# A helical minibinder against a Rieske domain-containing protein from Zunongwangia

The surface covered by this 73-residue minibinder was a patch of strands and adjoining loops on a Rieske domain-containing protein from Zunongwangia. Valine, leucine and threonine side chains lay there among asparagines and acidic residues.

Target sequence: MKRFLFYSLLSILITGCSASDDGRYNNPNLVDVNFQYRINIESAEFNQLQFPGNQVAIYYEGVGIGGVVVYNVNNDLYLAYELSDPNHIPNPNCPGMTMNGIEATCSCEGNVYNIVTGEQVEGDGEYAMKAYRVETNGRLITISN

Starting binder sequence: SLEEVLRAAREIKEHFPESARAAEIASIVVEFVRRNPGLEEKLYQFLQLLIENMNEVMRRRAARKSRRYQPRQ

Here is the predicted structure of the unmutated complex.
């Protein structure tokens, strides 16, 4: 009983748009898209997410805008971010950012972001990465906006 | 320990005032650990990871600002 209430409080950390009050992520470069995507960390595609410190990038149509990276913090907590560069309007010549370890890089401008913090480490952009809601029941991870 | 979580949360708010997200995460973690005894170690480890990565962000930003033109030789 109490676990479920507290998990709800923790999940607030990963949503930028679920509350319409003061928790909004206001970035005119990124249009909000509604989506839900569920992954199984026992599958071959996603089994890296069984291990803290690992991440998997997902570039499927309908999953985020330009893609989503999912990061395993400690098996109880995952982070998920939009892979479209938050400091550019998405376009066909600037695909979703690519991952190297915990850094996401925009190939177009060389902007680099740290996915633990969502903060930019290279470039002079105004916006941090757009976060998505992530829930887990151990084996299944559900990412949503 | 709870004391370690509280200290880590305070460090985040004091040393990274430019990151509203980091401050919000720290506050939520403190509330969560107070209501969930037994998770202090995991949440402390998460806050330490957050601090380490915020330090790296600040270091990278400082290095970028201090870079001058570097002739290719």

The binder's third helix ran from the target loop bearing Asn74 and Asp76, across Val116 and Thr117, to Glu103, Glu119, Val121 and Glu122. Its second helix and a neighbouring loop added further contacts. All structures and binding outcomes described here came from computation, and none was measured. Each mutant was made from the best design up to that point, the current lead, and compared with it.

## 1. Arg21Thr

Arg21, in the binder's second helix, hydrogen-bonded to the backbone of target Met129. Its replacement by threonine was predicted to be neutral, and the starting design remained the lead. Thr21 only grazed target Thr117, Gly118 and Glu119. Elsewhere, binder Lys42 gained contact with target Asn74, while binder Arg64 lost its salt bridge to Glu122. The bond to Met129 appeared dispensable, or at least readily offset.

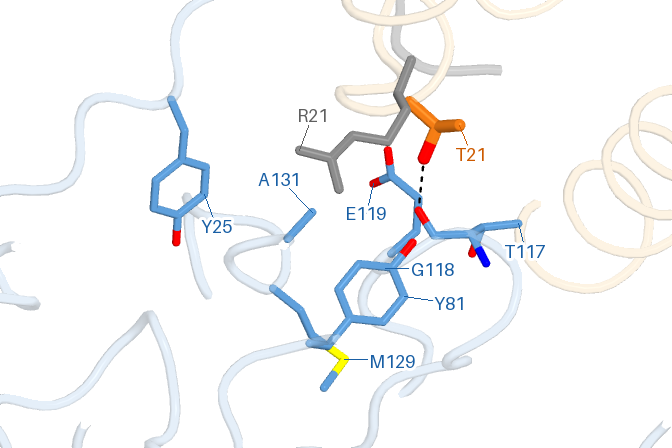
Arg21Thr near target Thr117, Gly118, Glu119 and Met129, with the old side chain in gray, the new one in orange and target residues in blue. Here and below, any dashes link polar atoms that lie close in one sampled model; the text follows the consensus of the predictions, so the two can differ.

## 2. Leu50Asp

Leu50, in the third helix, rested against target Thr117 and was changed to aspartate. The mutant was predicted to bind far worse and was set aside. No reliable bound arrangement emerged. A likely reason was the cost of stripping water from a carboxylate at a site that had held a hydrocarbon side chain.

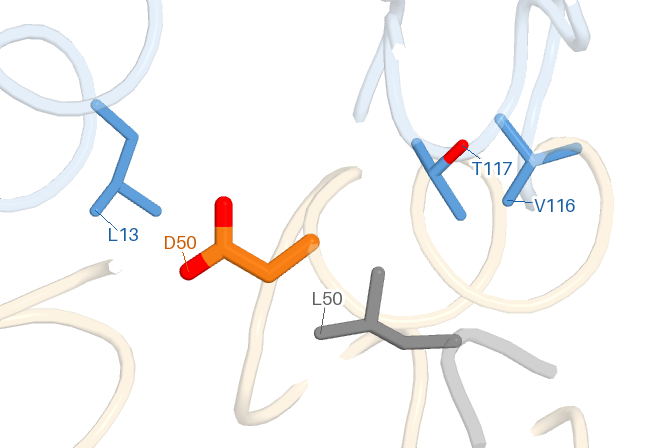
Leu50Asp laid onto the earlier design's pose, beside target Val116 and Thr117.

## 3. Val57His

Histidine replaced Val57, a third-helix residue that lay against target Asn114, Glu119 and Val121. The change was predicted to be strongly deleterious and was not kept. The binder could no longer be placed with confidence, perhaps because a space suited to a small, branched hydrocarbon could not take a larger, polar ring.

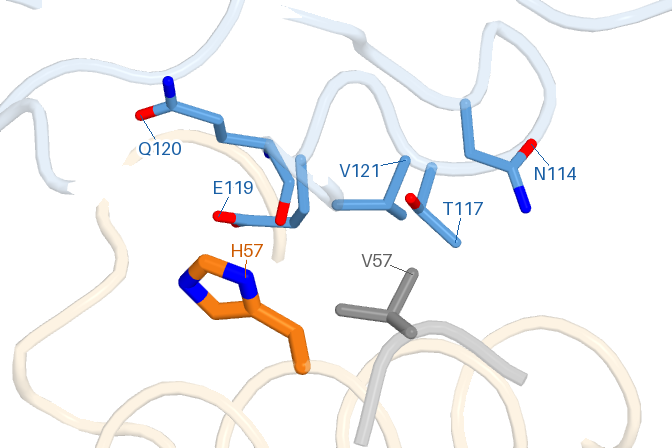
Val57His among target Asn114, Glu119 and Val121.

## 4. Arg60Pro

Arg60, in the third helix, formed salt bridges with target Glu103 and Glu122 and leaned on Val121. With proline in its place, predicted binding was far worse, and the lead stood. The modelled complex was too uncertain to show new contacts. Proline removed the positive charge and, lacking a backbone amide hydrogen, may also have disturbed the helix. This mutant alone could not separate those effects.

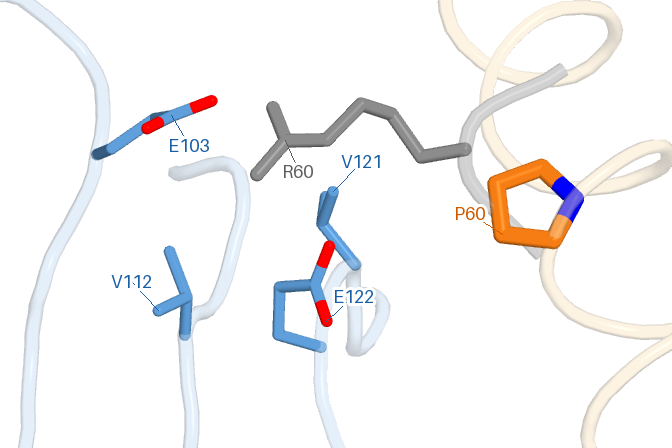
Arg60Pro with target Glu103, Val121 and Glu122.

## 5. Leu50Ser

Binder Leu50, the neighbour of target Thr117, was next changed to serine. This mutant was predicted to bind worse and was dropped. Ser50 scarcely reached target Val116 and Thr117, and the binder shifted. Its Arg21 met target Thr117 and its Phe32 met Asp76, but its Val57 left Asn114 and Val121, and its Arg64 parted from Glu122. Together with the aspartate result, this suggested that position 50 needed nonpolar bulk, and that a small neutral group cost less than a negative charge.

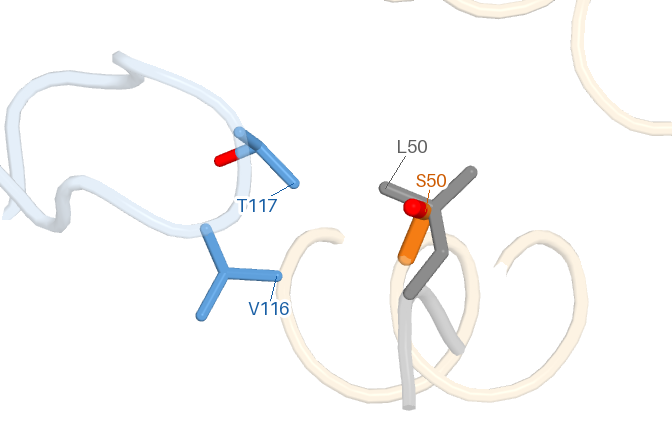
Leu50Ser beside target Val116 and Thr117.

## 6. Asn53Glu

Asn53, midway along the third helix, hydrogen-bonded to target Asn114 and lay against both that residue and Val116. Glutamate here was predicted to be neutral and was not adopted. Glu53 preserved a hydrogen bond to Asn114 and the contact with Val116. Binder Leu39 gained contact with target Asp76, while binder Val57 lost touch with Asn114. Since both asparagine and glutamate can accept a hydrogen bond, they plausibly served the same purpose.

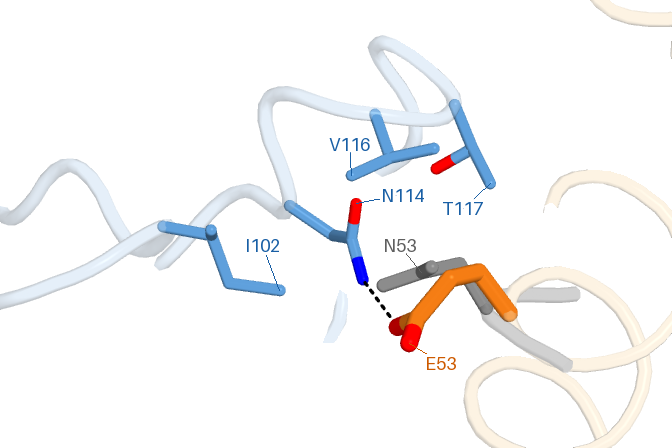
Asn53Glu with target Ile102, Asn114, Val116 and Thr117.

## 7. Arg60Asn

Asparagine took the place of binder Arg60, the partner of target Glu103, Glu122 and Val121. The change was predicted to be highly deleterious, so arginine stayed. No dependable pose was found. Asparagine, although a modest helix former, retains the backbone amide hydrogen, so the proline result was probably more than a backbone effect. Both mutants lacked a long, positive side chain able to reach the glutamates.

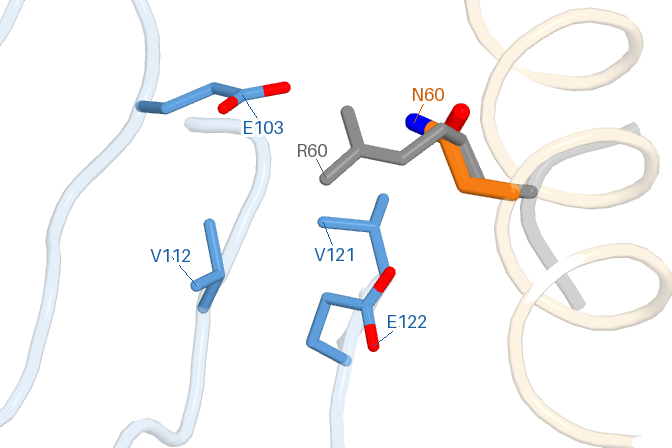
Arg60Asn superimposed on the earlier design's pose, near target Glu103, Val121 and Glu122.

## 8. Glu56Asp

Glu56, in the third helix, had no persistent contact with the target and was shortened to aspartate. The mutant was predicted to bind better and became the current lead. Asp56 lay near the like charge of target Glu103, which would ordinarily be unfavorable, and the distant binder residue Lys42 gained a hydrogen bond to the backbone of target Asn74. The local contacts did not explain the improvement.

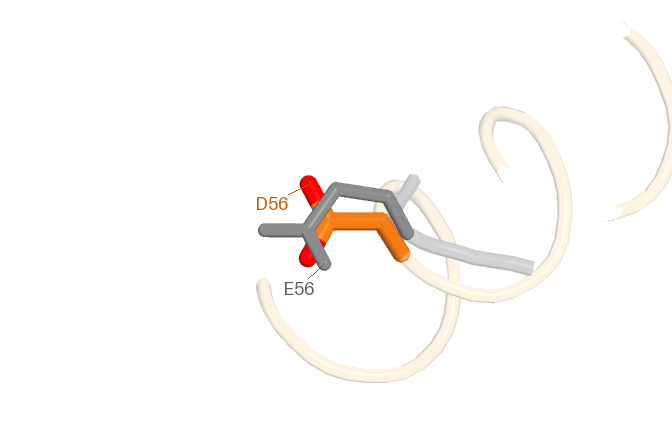
Glu56Asp, with no target residue near enough to be drawn.

## 9. Leu50Phe

In the lead carrying Asp56, binder Leu50 touched target Val116 and Thr117. Exchanging it for phenylalanine was predicted to be neutral, and leucine was retained. The ring settled on Thr117 as the binder shifted, and the hydrogen bond from binder Arg21 moved from the backbone of target Met129 to that of Thr117. Set beside serine and aspartate, phenylalanine implied that hydrophobic bulk mattered more here than exact shape.

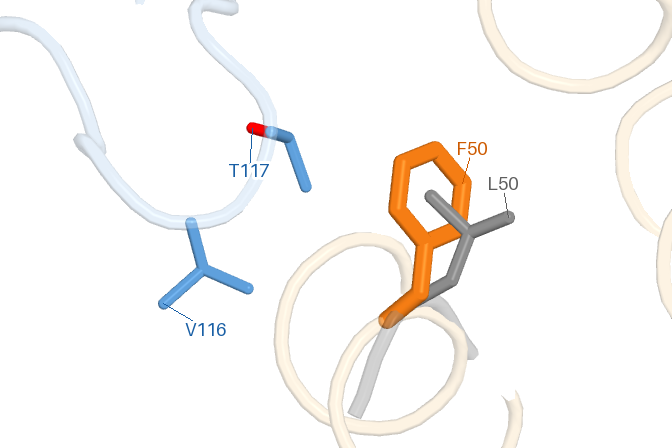
Leu50Phe beside target Val116 and Thr117, with the old binder laid onto the new pose.

## 10. Leu43Asn

Leu43, early in the third helix, made only glancing contact with target Asn74 and Leu77. Asparagine at this position was predicted to be severely deleterious and was rejected. No trustworthy complex was obtained, and such light contacts hardly accounted for so large an effect. The leucine may have supported the binder's own fold, a role for which a polar residue with a lower helix propensity would be poorly suited.

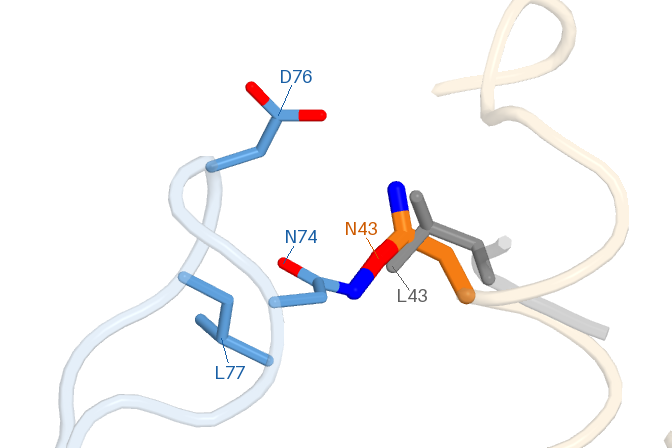
Leu43Asn near target Asn74, Asp76 and Leu77.

## 11. Arg21Tyr

Binder Arg21, still hydrogen-bonded to the backbone of target Met129, was changed to tyrosine. The mutant was predicted to bind worse, leaving the lead unaltered. Tyr21 merely brushed target Arg24, Thr117 and Glu119. The binder moved, bringing its Phe32 against target Phe6 and its Lys42 against Asp76. Because threonine had given up the same hydrogen bond without penalty, the likelier cause was difficulty in accommodating a large, rigid ring.

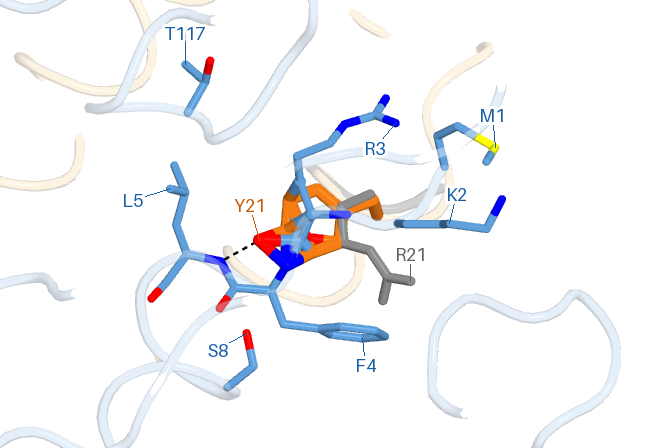
Arg21Tyr with target Thr117 and amino-terminal residues including Met1 to Leu5, the old binder being laid onto the new pose.

## 12. Ala20Arg

Ala20, in the second helix, had no lasting partner on the target. Its change to arginine was predicted to be neutral and was not carried forward. Arg20 only skimmed target Glu119, binder Arg21 gained contact with Gly118, and binder Asp56 was no longer close to Glu103. An added positive charge that formed no salt bridge seemed to offer little, even near acidic residues.

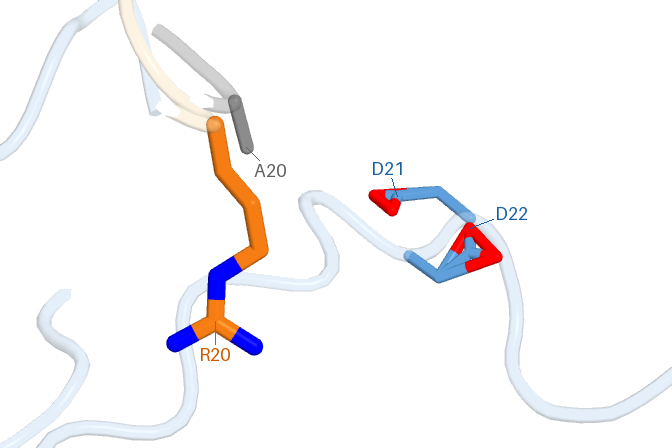
Ala20Arg with target Asp21 and Asp22.

## 13. Ser66Gly

Ser66 lay in the loop after the third helix and made no sustained contact with the target. Glycine there was predicted to be beneficial, and the mutant, which also carried Asp56, became the current lead. Gly66 likewise had no regular partner, so the contacts offered no explanation. Glycine can adopt backbone angles often needed at the end of a helix, which was one possible reason.

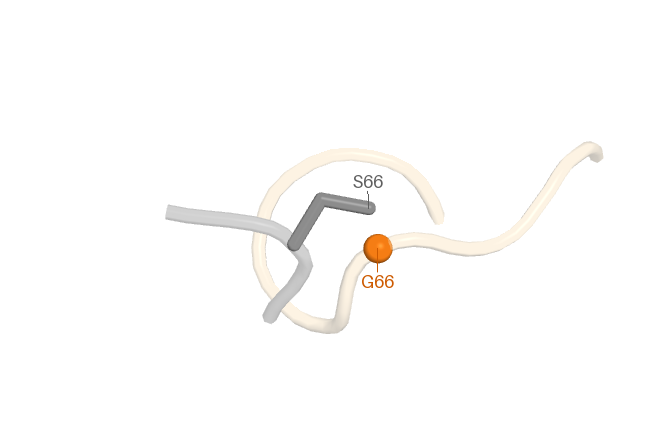
Ser66Gly, with no target residue close enough to appear.

## 14. Arg60Glu

Binder Arg60, paired with target Glu103 and Glu122 and resting on Val121, was changed to glutamate. This mutant was predicted to bind far worse and was discarded. Glu60 still touched Val121, but the salt bridges were gone and its carboxylate lay near that of Glu122. As the packing survived, charge was the most plausible cause, consistent with the proline and asparagine mutants.

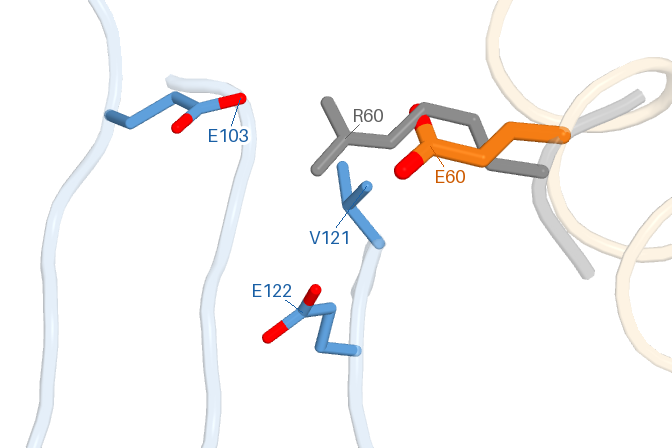
Arg60Glu beside target Glu103, Val121 and Glu122.

## 15. Lys42Glu

Lys42, near the start of the third helix, formed a salt bridge with target Asp76, touched Asn74 and hydrogen-bonded to its backbone. The change to glutamate was predicted to be beneficial, and it joined Asp56 and Gly66 in the current lead. Glu42 hydrogen-bonded to Asn74, and binder Leu43 now packed against that residue as well. This fit around Asn74 may have outweighed both the lost salt bridge and the like charge of nearby Asp76. Charge pairing alone would have suggested the opposite result.

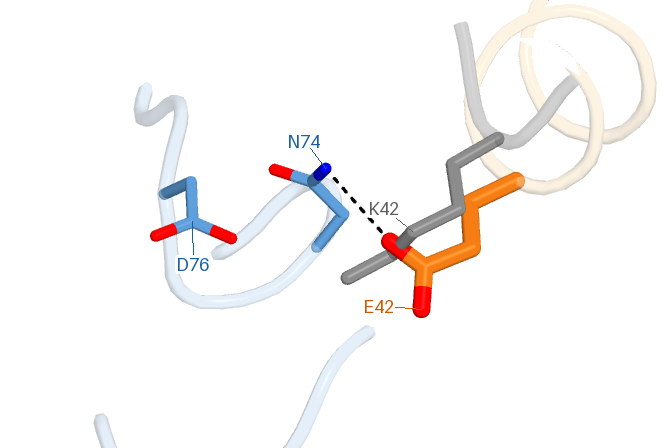
Lys42Glu with target Asn74 and Asp76.

## 16. Glu42Thr

Binder Glu42, bonded to target Asn74 and close to Asp76, was in turn replaced by threonine. The change was predicted to be neutral, and glutamate stayed. Thr42 also hydrogen-bonded to Asn74. Binder Leu43 lost its contact there, while binder Ile28 and Leu49 met target Leu77 and Val116, respectively. The feature shared by glutamate and threonine pointed to the hydrogen bond as more useful than a negative charge.

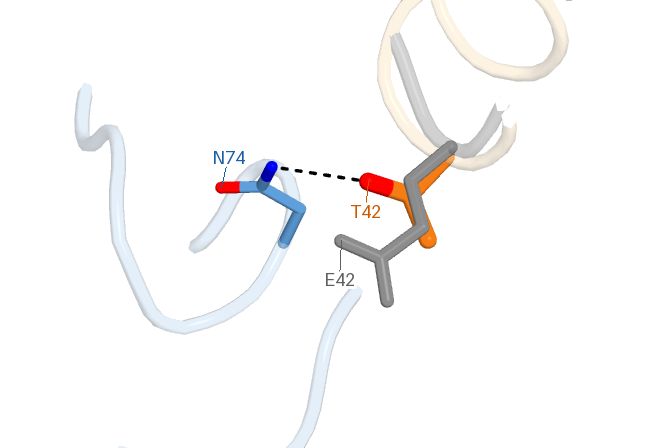
Glu42Thr beside target Asn74.

## 17. Glu24Arg

Glu24, in the binder's second helix, had no stable contact with the target and was changed to arginine. The mutant was predicted to bind about as well as the lead and did not replace it. The arginine made marginal contact with target Asp22 and Gly23. Binder Leu49 gained contact with target Val116, and binder Arg64 lost its salt bridge to Glu122. The position was probably too peripheral for its charge to matter much.

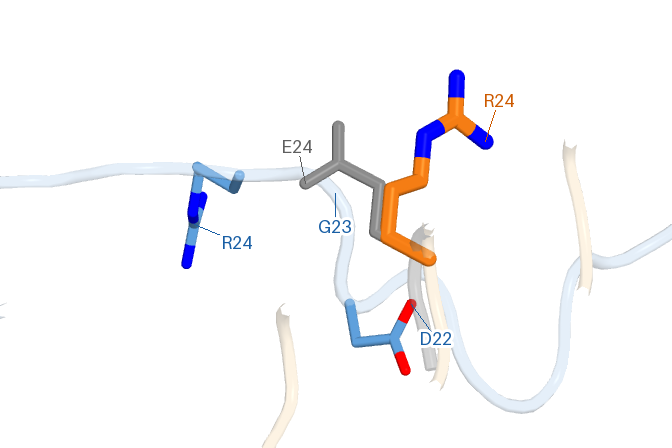
Binder Glu24Arg near target Asp22, Gly23 and Arg24.

## 18. Phe32His

Phe32, in the second helix, lay against target Asp76 and Leu77. Histidine in its place was predicted to be neutral, and phenylalanine was kept. His32 maintained that packing and added a hydrogen bond to Asp76. Binder Ile28 met target Leu77, binder Glu42 was no longer near Asp76, and binder Arg64 lost its pairing with Glu122. Either flat ring apparently suited this loop, and the new hydrogen bond may only have replaced bonds to water.

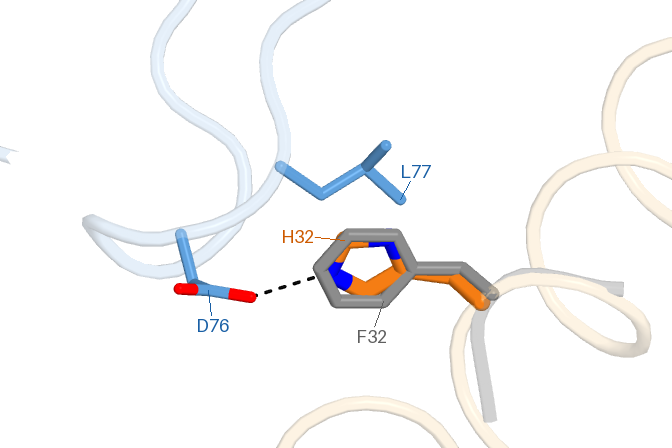
Phe32His with target Asp76 and Leu77.

## The final design

The best design overall was the fifteenth mutant, which combined Glu56Asp, Ser66Gly and Lys42Glu. It was predicted to bind far better than the starting design, and its interface was modelled with confidence.

Final binder sequence: SLEEVLRAAREIKEHFPESARAAEIASIVVEFVRRNPGLEEELYQFLQLLIENMNDVMRRRAARKGRRYQPRQ

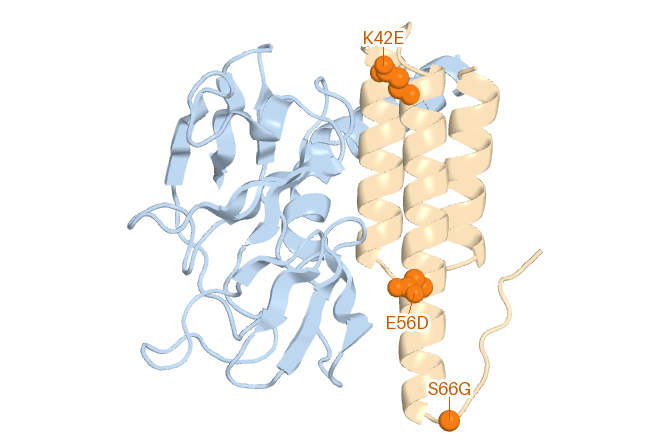
The whole final complex, with the target in pale blue, the binder in pale orange and the changes Lys42Glu, Glu56Asp and Ser66Gly as orange spheres.

## What this target wanted from a binder

The predictions favored an interface carried by the binder's third helix. Its key features were a large hydrophobic residue at position 50, leucine or phenylalanine, over target Thr117; a compact valine at 57 against Glu119 and Val121; and arginine at 60, reaching Glu103 and Glu122. Leucine at binder position 43 also mattered, possibly through the fold. Binder Met54 and Arg61 contacted target Glu119 but were never varied.

At binder position 42, the predictions favored a hydrogen-bond partner for target Asn74, with glutamate preferred to lysine and threonine doing about as well as glutamate. At 53, either asparagine or glutamate satisfied target Asn114. Aspartate at 56 and glycine at 66 were preferred for reasons the contacts left open, while positions 20, 24 and 32 tolerated the changes tried.

The changes to avoid, by these predictions, were a small polar or acidic residue at binder position 50, histidine at 57, asparagine at 43, tyrosine at 21, and loss of the long, positively charged side chain at 60.